Student: Which surface of the target does this binder cover? The target is a DUF306 domain-containing protein from Pseudomonadota, and the design is a 91-residue minibinder.

Target: MAAAPDPAVLGAWRIEQARSEPLLDRSAARVDFGPDGQLAGNGSCNTLRGRYTLSGNTLKIGPIVTTRMACATPTMEQEDRVLTALERAATARVPPHGFLTLADADGAVLLRASRIGAKP

Starting design: DKFEKFFDKLVDILSEIAKKKKSKGKPFWVAIAVEGEIFLIRQPKDVAEEFLKSEKLSELLSKYKYNNKNFVKAETEDEAVRLAEEILKKQ

A model of the two together, with the target as the first chain:
Amino acid sequence: MAAAPDPAVLGAWRIEQARSEPLLDRSAARVDFGPDGQLAGNGSCNTLRGRYTLSGNTLKIGPIVTTRMACATPTMEQEDRVLTALERAATARVPPHGFLTLADADGAVLLRASRIGAKP
Amino acid sequence: DKFEKFFDKLVDILSEIAKKKKSKGKPFWVAIAVEGEIFLIRQPKDVAEEFLKSEKLSELLSKYKYNNKNFVKAETEDEAVRLAEEILKKQ
């Protein structure tokens, strides 16, 4: 008897890599997958909000609204990589090591994140 | 928080339109200039245009005492931000 996949993606995640680039030390970049389909977080400089759906491993992130603060150029470039990774995400997996992995439709890894706090 | 609720409702309106259209077109930029802040949305042109004209958006803006003059659209992020900055200068 096979069990349905759990939505292990729920909760808050510190973003560690986006589009093959490690994030700067002490980055503010994070995402929170809420149980009601709300996505919230910070792209490195600006806050972000949106909606998502998750069915098995299939992830769809809808429109994202961000603030438009100015930060240093490296931080802004990192934020663009984070936002682009979220926009392209098609799958989400949380393997036994506990890192969240978002990948595009072709399986290419877009984003890796570590859980913040306790699993919800 | 008033801004969190406002943006949650904005996202809801936009998400409904995006689901119906299923567009994959070139990104278009909407900037929102309210209370000294600029906010950005990156969406296909047809989704952005329908969003800006929607009655649900107009109703939401009225509730928060904003109006559609606080919203600009452009083909590039830089232009959208520039137009939004002009709105903030005017109050």

Tutor: It covers mainly a set of beta strands and part of a helix. All structures and outcomes here are computed rather than measured, with each effect resting on how a model rates the predicted interface. Each round alters the template, meaning the best design so far.

Student: What do the binder substitutions p.Leu40Lys, p.Ile41Lys and p.Glu77Pro do?

Tutor: This variant is expected to be a much weaker binder. Originally, Leu40 pairs its backbone with target Thr66, Ile41 rests against target Val65, and Glu77 forms a salt bridge with target Arg68. Afterwards the binder cannot be placed reliably. Charges on a nonpolar strand or proline in a helix could be responsible.

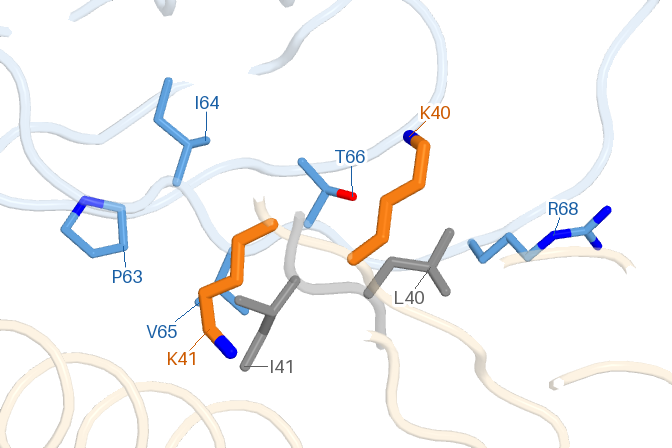
Binder p.Leu40Lys and p.Ile41Lys near target Val65, Thr66 and Arg68, with old side chains gray, new ones orange and target residues blue. In every panel, a dashed line is a polar contact in that particular model; the text goes by what most predictions agree on, which may be fewer bonds.

Student: What about p.Phe7Gln?

Tutor: It is expected to give a stronger binder and becomes the template. Phe7, in the binder's first helix, lies against target Val65. Glutamine keeps that contact, reaches target Arg49, and hydrogen-bonds to target Thr47 and the Val65 backbone. Its amide seems to satisfy polar groups that a phenyl ring cannot, although binder Glu4 loses its salt bridge to Arg49.

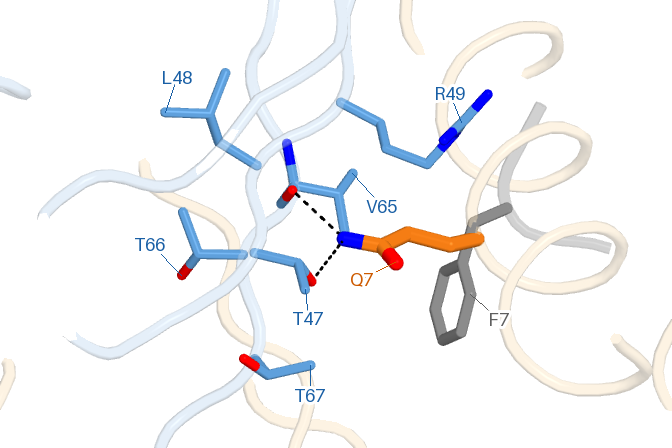
Binder p.Phe7Gln near target Thr47, Arg49 and Val65.

Student: And p.Asp8Asn with p.Gln43Glu?

Tutor: A stronger binder is expected, so both join the template. Asp8 bridges to target Arg49, whereas neutral Asn8 only grazes it, and binder Glu4 regains its own bridge. Position 43 touches target Pro63 either way. Perhaps one acidic partner suffices for Arg49, but neither substitution can be credited alone.

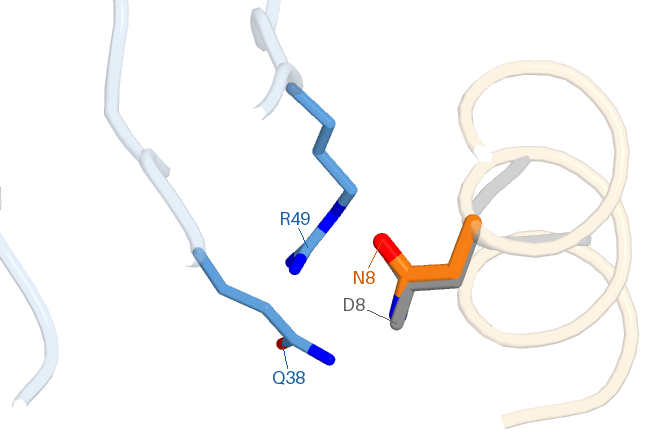
Binder p.Asp8Asn near target Gln38 and Arg49.

Student: What does p.Gln7Phe do on this template?

Tutor: The result is expected to be a much weaker binder. The ring still meets target Val65 but cannot make glutamine's hydrogen bonds. Binder Glu4 also loses target Arg49, and binder Leu10 loses Val65. This lone substitution supports a preference for the amide, and Gln7 stays.

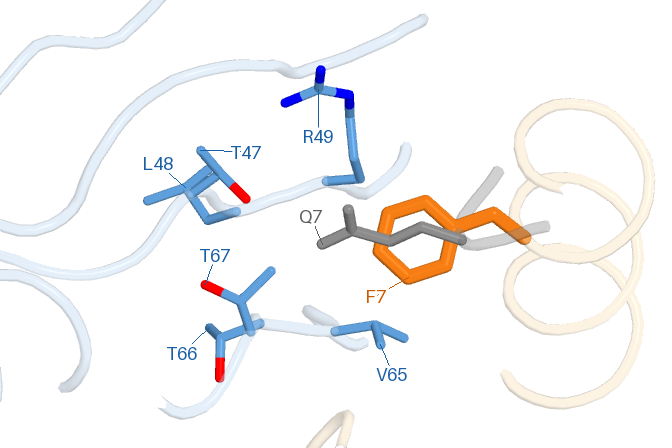
Binder p.Gln7Phe near target Thr47, Arg49 and Val65.

Student: Suppose p.Gln7Phe comes with p.Phe39Leu and p.Lys90Arg?

Tutor: That is expected to be a weaker binder than the template. Phe7 touches target Arg49, Val65 and Thr66, again without hydrogen bonds. On the binder's second strand, the smaller Leu39 keeps target Thr67 but loses Val65. Position 90 has no lasting target contact either way. Why the loss is milder than with Phe7 alone is unclear.

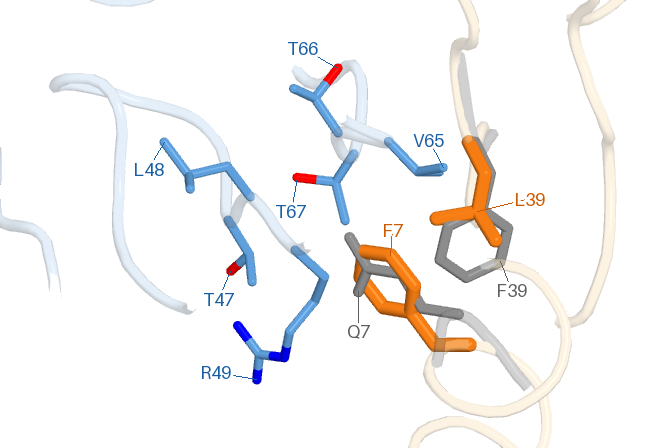
Binder p.Gln7Phe and p.Phe39Leu near target Arg49, Val65 and Thr67.

Student: How do p.Leu14Ala, p.Lys24Leu and p.Glu77Leu fare?

Tutor: Together they are expected to make a much weaker binder. Ala14 still touches target Pro63, with less nonpolar surface to offer, and Leu77 gives up the salt bridge to target Arg68. Loop position 24 stays off the interface, while binder Gln7 loses its bond to target Thr47. Several losses may add up.

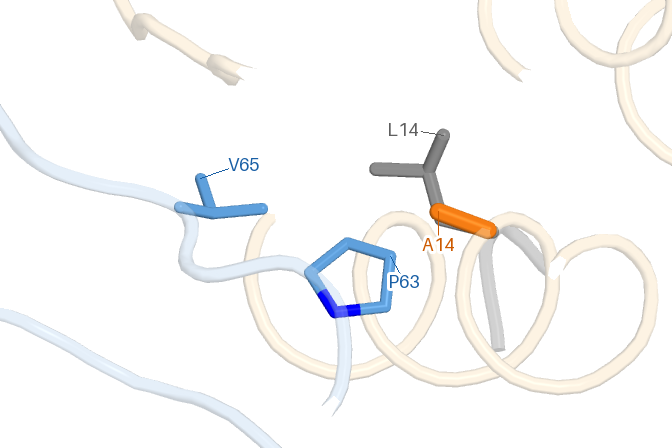
Binder p.Leu14Ala near target Pro63 and Val65.

Student: What follows from p.Val11Leu and p.Leu40Gly?

Tutor: Expect a much weaker binder. In the template, Val11 fits against target Arg49, Gly50 and Val65, while Leu40 pairs with target Thr66 and leans on Arg68. The variant has no dependable predicted arrangement. Leucine might crowd the helix contact, or flexible glycine might loosen the strand.

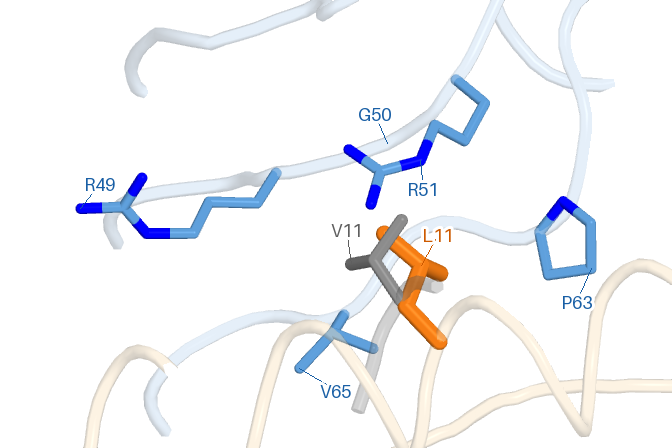
Binder p.Val11Leu near target Arg49, Gly50 and Val65.

Student: And the round with p.Asn8Ile and p.Arg42Glu?

Tutor: This too is expected to be a much weaker binder. Beforehand, Asn8 only brushes target Gln38 and Arg49, while Arg42 forms a salt bridge with target Glu87. Reversing that charge plausibly causes repulsion, but the variant's placement is too uncertain to show it, and isoleucine may contribute.

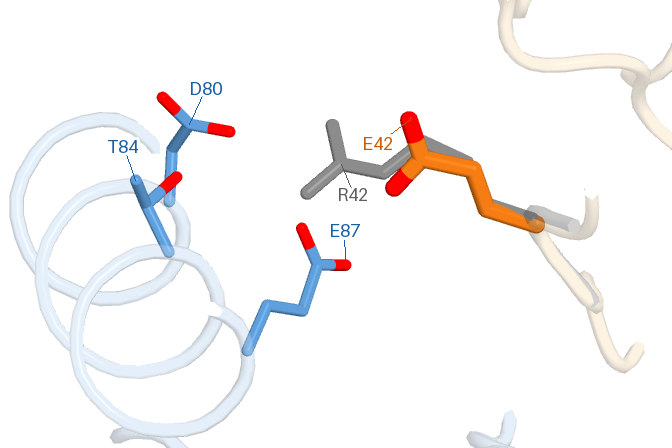
Binder p.Arg42Glu, overlaid on the earlier design's pose, near target Asp80, Thr84 and Glu87.

Student: What about p.Gln7Glu with p.Val81Tyr?

Tutor: A much weaker binder is expected. Glu7 gains a salt bridge to target Arg49 but loses the hydrogen bonds to target Thr47 and Val65, possibly because a carboxylate cannot donate them as an amide can. Tyr81, in the binder's fourth helix, touches target Arg68 as valine does, though its bulk may also cost something.

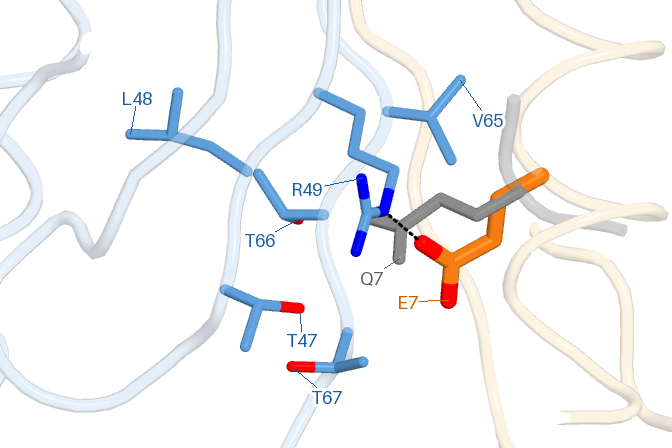
Binder p.Gln7Glu near target Thr47, Arg49 and Val65.

Student: How about p.Lys73Pro and p.Val81Ile?

Tutor: The pair is expected to yield a much weaker binder. Ile81 keeps the contact with target Arg68, and neither residue at 73 engages the target. However, binder Leu40 slips off Arg68 and Gln7 loses its bond to target Thr47. Proline, lacking a backbone NH, may distort the binder's third strand.

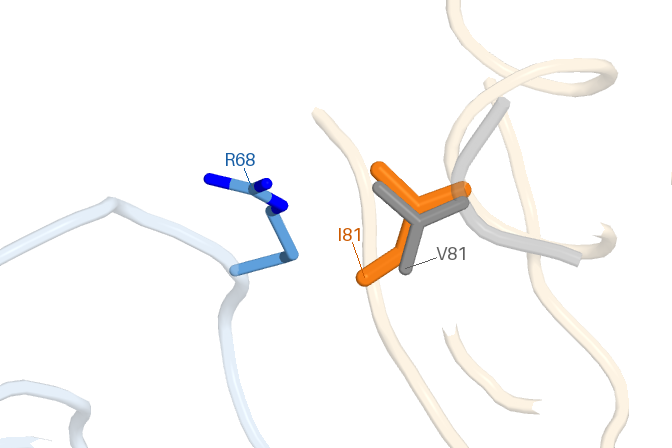
Binder p.Val81Ile near target Arg68.

Student: What does p.Glu37Asp do?

Tutor: By itself, it is expected to make a much weaker binder. Glu37, on the second strand, just skims target Thr67, and the shorter aspartate has no lasting target contact. The contacts do not explain so large an effect.

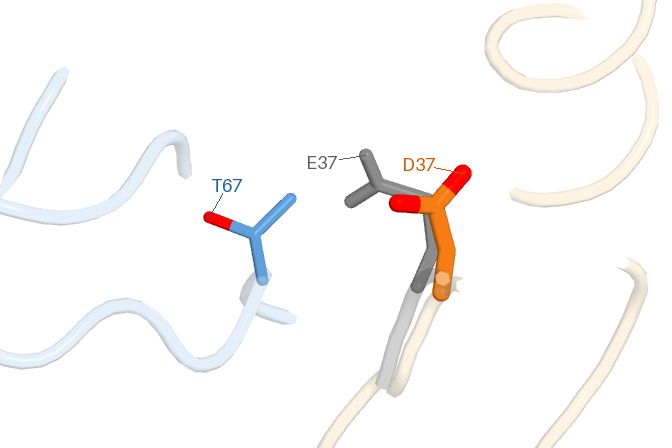
Binder p.Glu37Asp near target Thr67.

Student: And p.Ile13Val?

Tutor: It is expected to be about as strong a binder, and the template stays unchanged. Neither side chain at this first-helix position steadily touches the target, which may be why trimming it matters little.

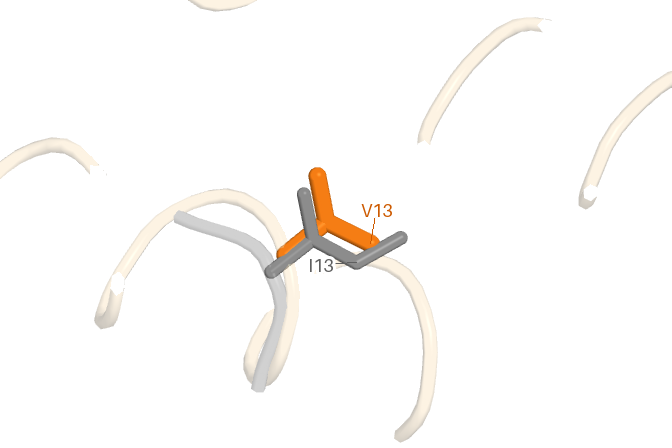
Binder p.Ile13Val, with no target residue near enough to draw.

Student: What happens with p.Leu14Tyr, p.Phe39Met and p.Glu43Leu?

Tutor: This design is expected to be a weaker binder. Tyr14 adds hydrogen bonds to the target backbone at Pro63 and Val65, Met39 keeps Val65 but loses target Thr67, and Leu43 stays against Pro63. Meanwhile binder Gln7 loses its hydrogen bonds, so the new bonds may come at the expense of more useful ones.

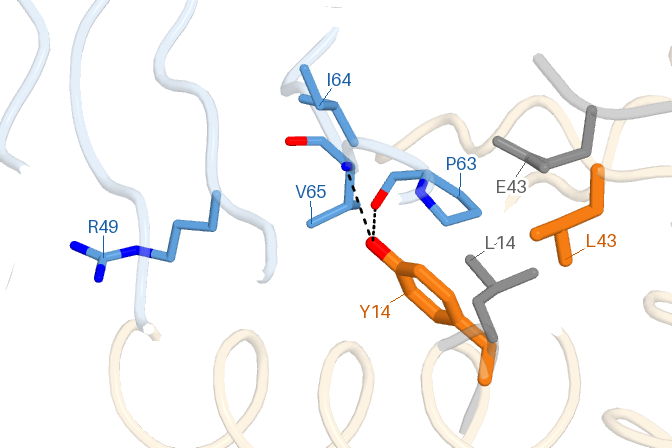
Binder p.Leu14Tyr and p.Glu43Leu near target Pro63 and Val65.

Student: How do p.Lys9Glu, p.Ile13Val and p.Ser15Thr fare?

Tutor: They are expected to produce a stronger binder, and all enter the template. Where Ser15 hardly reaches target Arg51, Thr15 sits against it, perhaps helped by its extra methyl group. Binder Val11 also gains Arg51 and Asn8 settles against target Arg49, although binder Asp12 loses its bridge to Arg51. Positions 9 and 13 remain off the interface, but the credit cannot be divided.

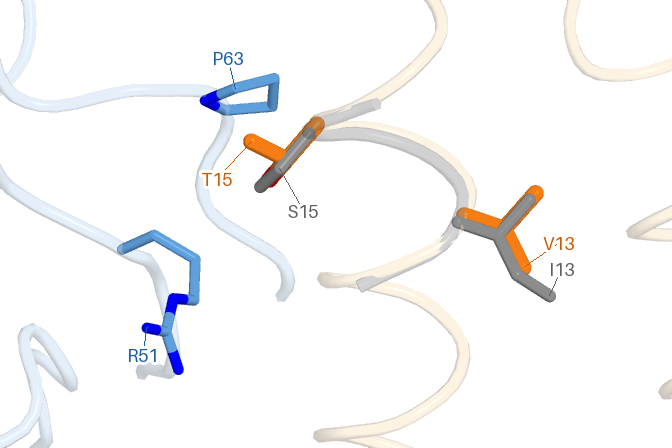
Binder p.Ser15Thr and p.Ile13Val, shown with target Arg51 and Pro63.

Student: What about p.Gln7Phe with p.Lys73Met?

Tutor: Against the new template, a much weaker binder is expected. Phe7 again trades hydrogen bonds for simple contact with target Arg49, Val65 and Thr66, and binder Leu10 loses Val65. Position 73 remains out of contact, so the earlier lone substitution makes Phe7 the likelier cause.

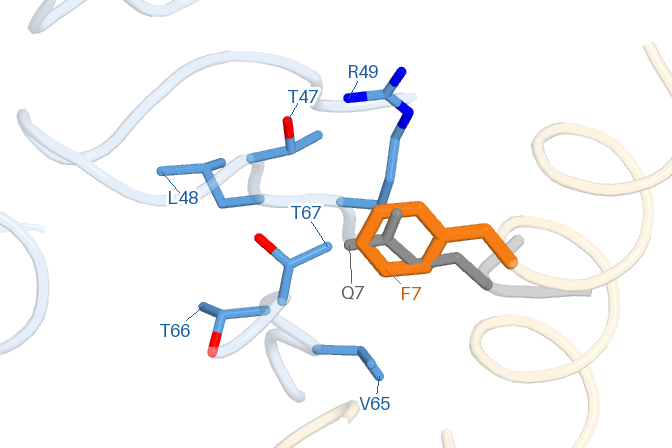
Binder p.Gln7Phe near target Thr47, Val65 and Thr66.

Student: And p.Lys2Arg, p.Phe39Leu and p.Lys53Ser?

Tutor: That combination is expected to be a weaker binder. Leu39 touches target Val65 and Thr67 as phenylalanine does, and positions 2 and 53 make no lasting target contact. Binder Asn8 gains a hydrogen bond to target Arg49, but Gln7 loses those to target Thr47 and Val65. The ring at 39 may help maintain that geometry, though it is never changed alone.

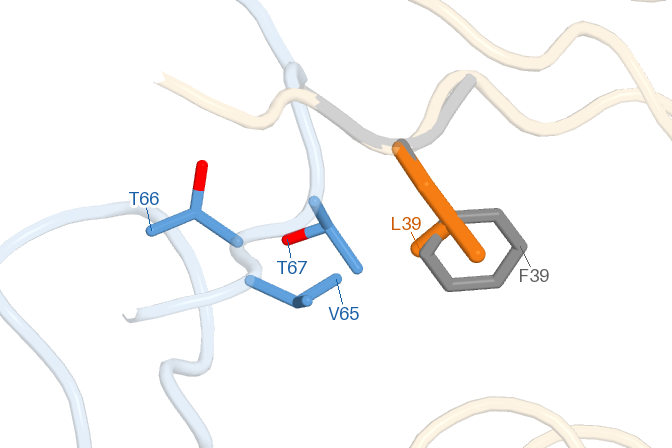
Binder p.Phe39Leu near target Val65, Thr66 and Thr67.

Student: Which design comes out best overall?

Tutor: The one carrying p.Phe7Gln, p.Asp8Asn, p.Lys9Glu, p.Ile13Val, p.Ser15Thr and p.Gln43Glu, which is expected to be a much stronger binder than the start.

Final design: DKFEKFQNELVDVLTEIAKKKKSKGKPFWVAIAVEGEIFLIREPKDVAEEFLKSEKLSELLSKYKYNNKNFVKAETEDEAVRLAEEILKKQ

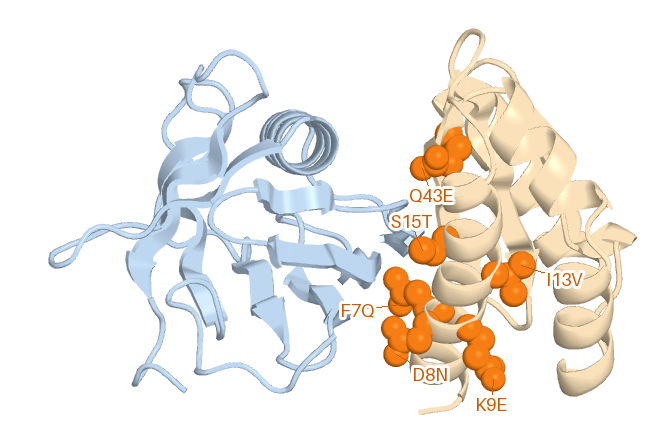
The final complex, with the target pale blue, the binder pale orange and side chains that differ from the start as orange spheres.

Student: What does this target want from a binder?

Tutor: The predictions favor a strand whose Ile38 and Leu40 pair with the target backbone at Arg68 and Thr66, plus a helix presenting glutamine at 7 to target Thr47 and Val65. They favor nonpolar binder residues around target Pro63 and Val65: Leu10, Val11, Leu14, Phe39 and Ile41. Charges are complementary, with binder Glu4 facing target Arg49, binder Glu77 facing target Arg68, and binder Arg42 facing target Asp80 and Glu87. Binder Asn8, Thr15 and Glu43 are favored only as parts of combinations.

The clearest things to avoid are phenylalanine at 7 and aspartate at 37. Combined substitutions also argue, less directly, against lysine or glycine in the strand's nonpolar stretch, proline in helices or strands, and giving up the charges of binder Arg42 and Glu77.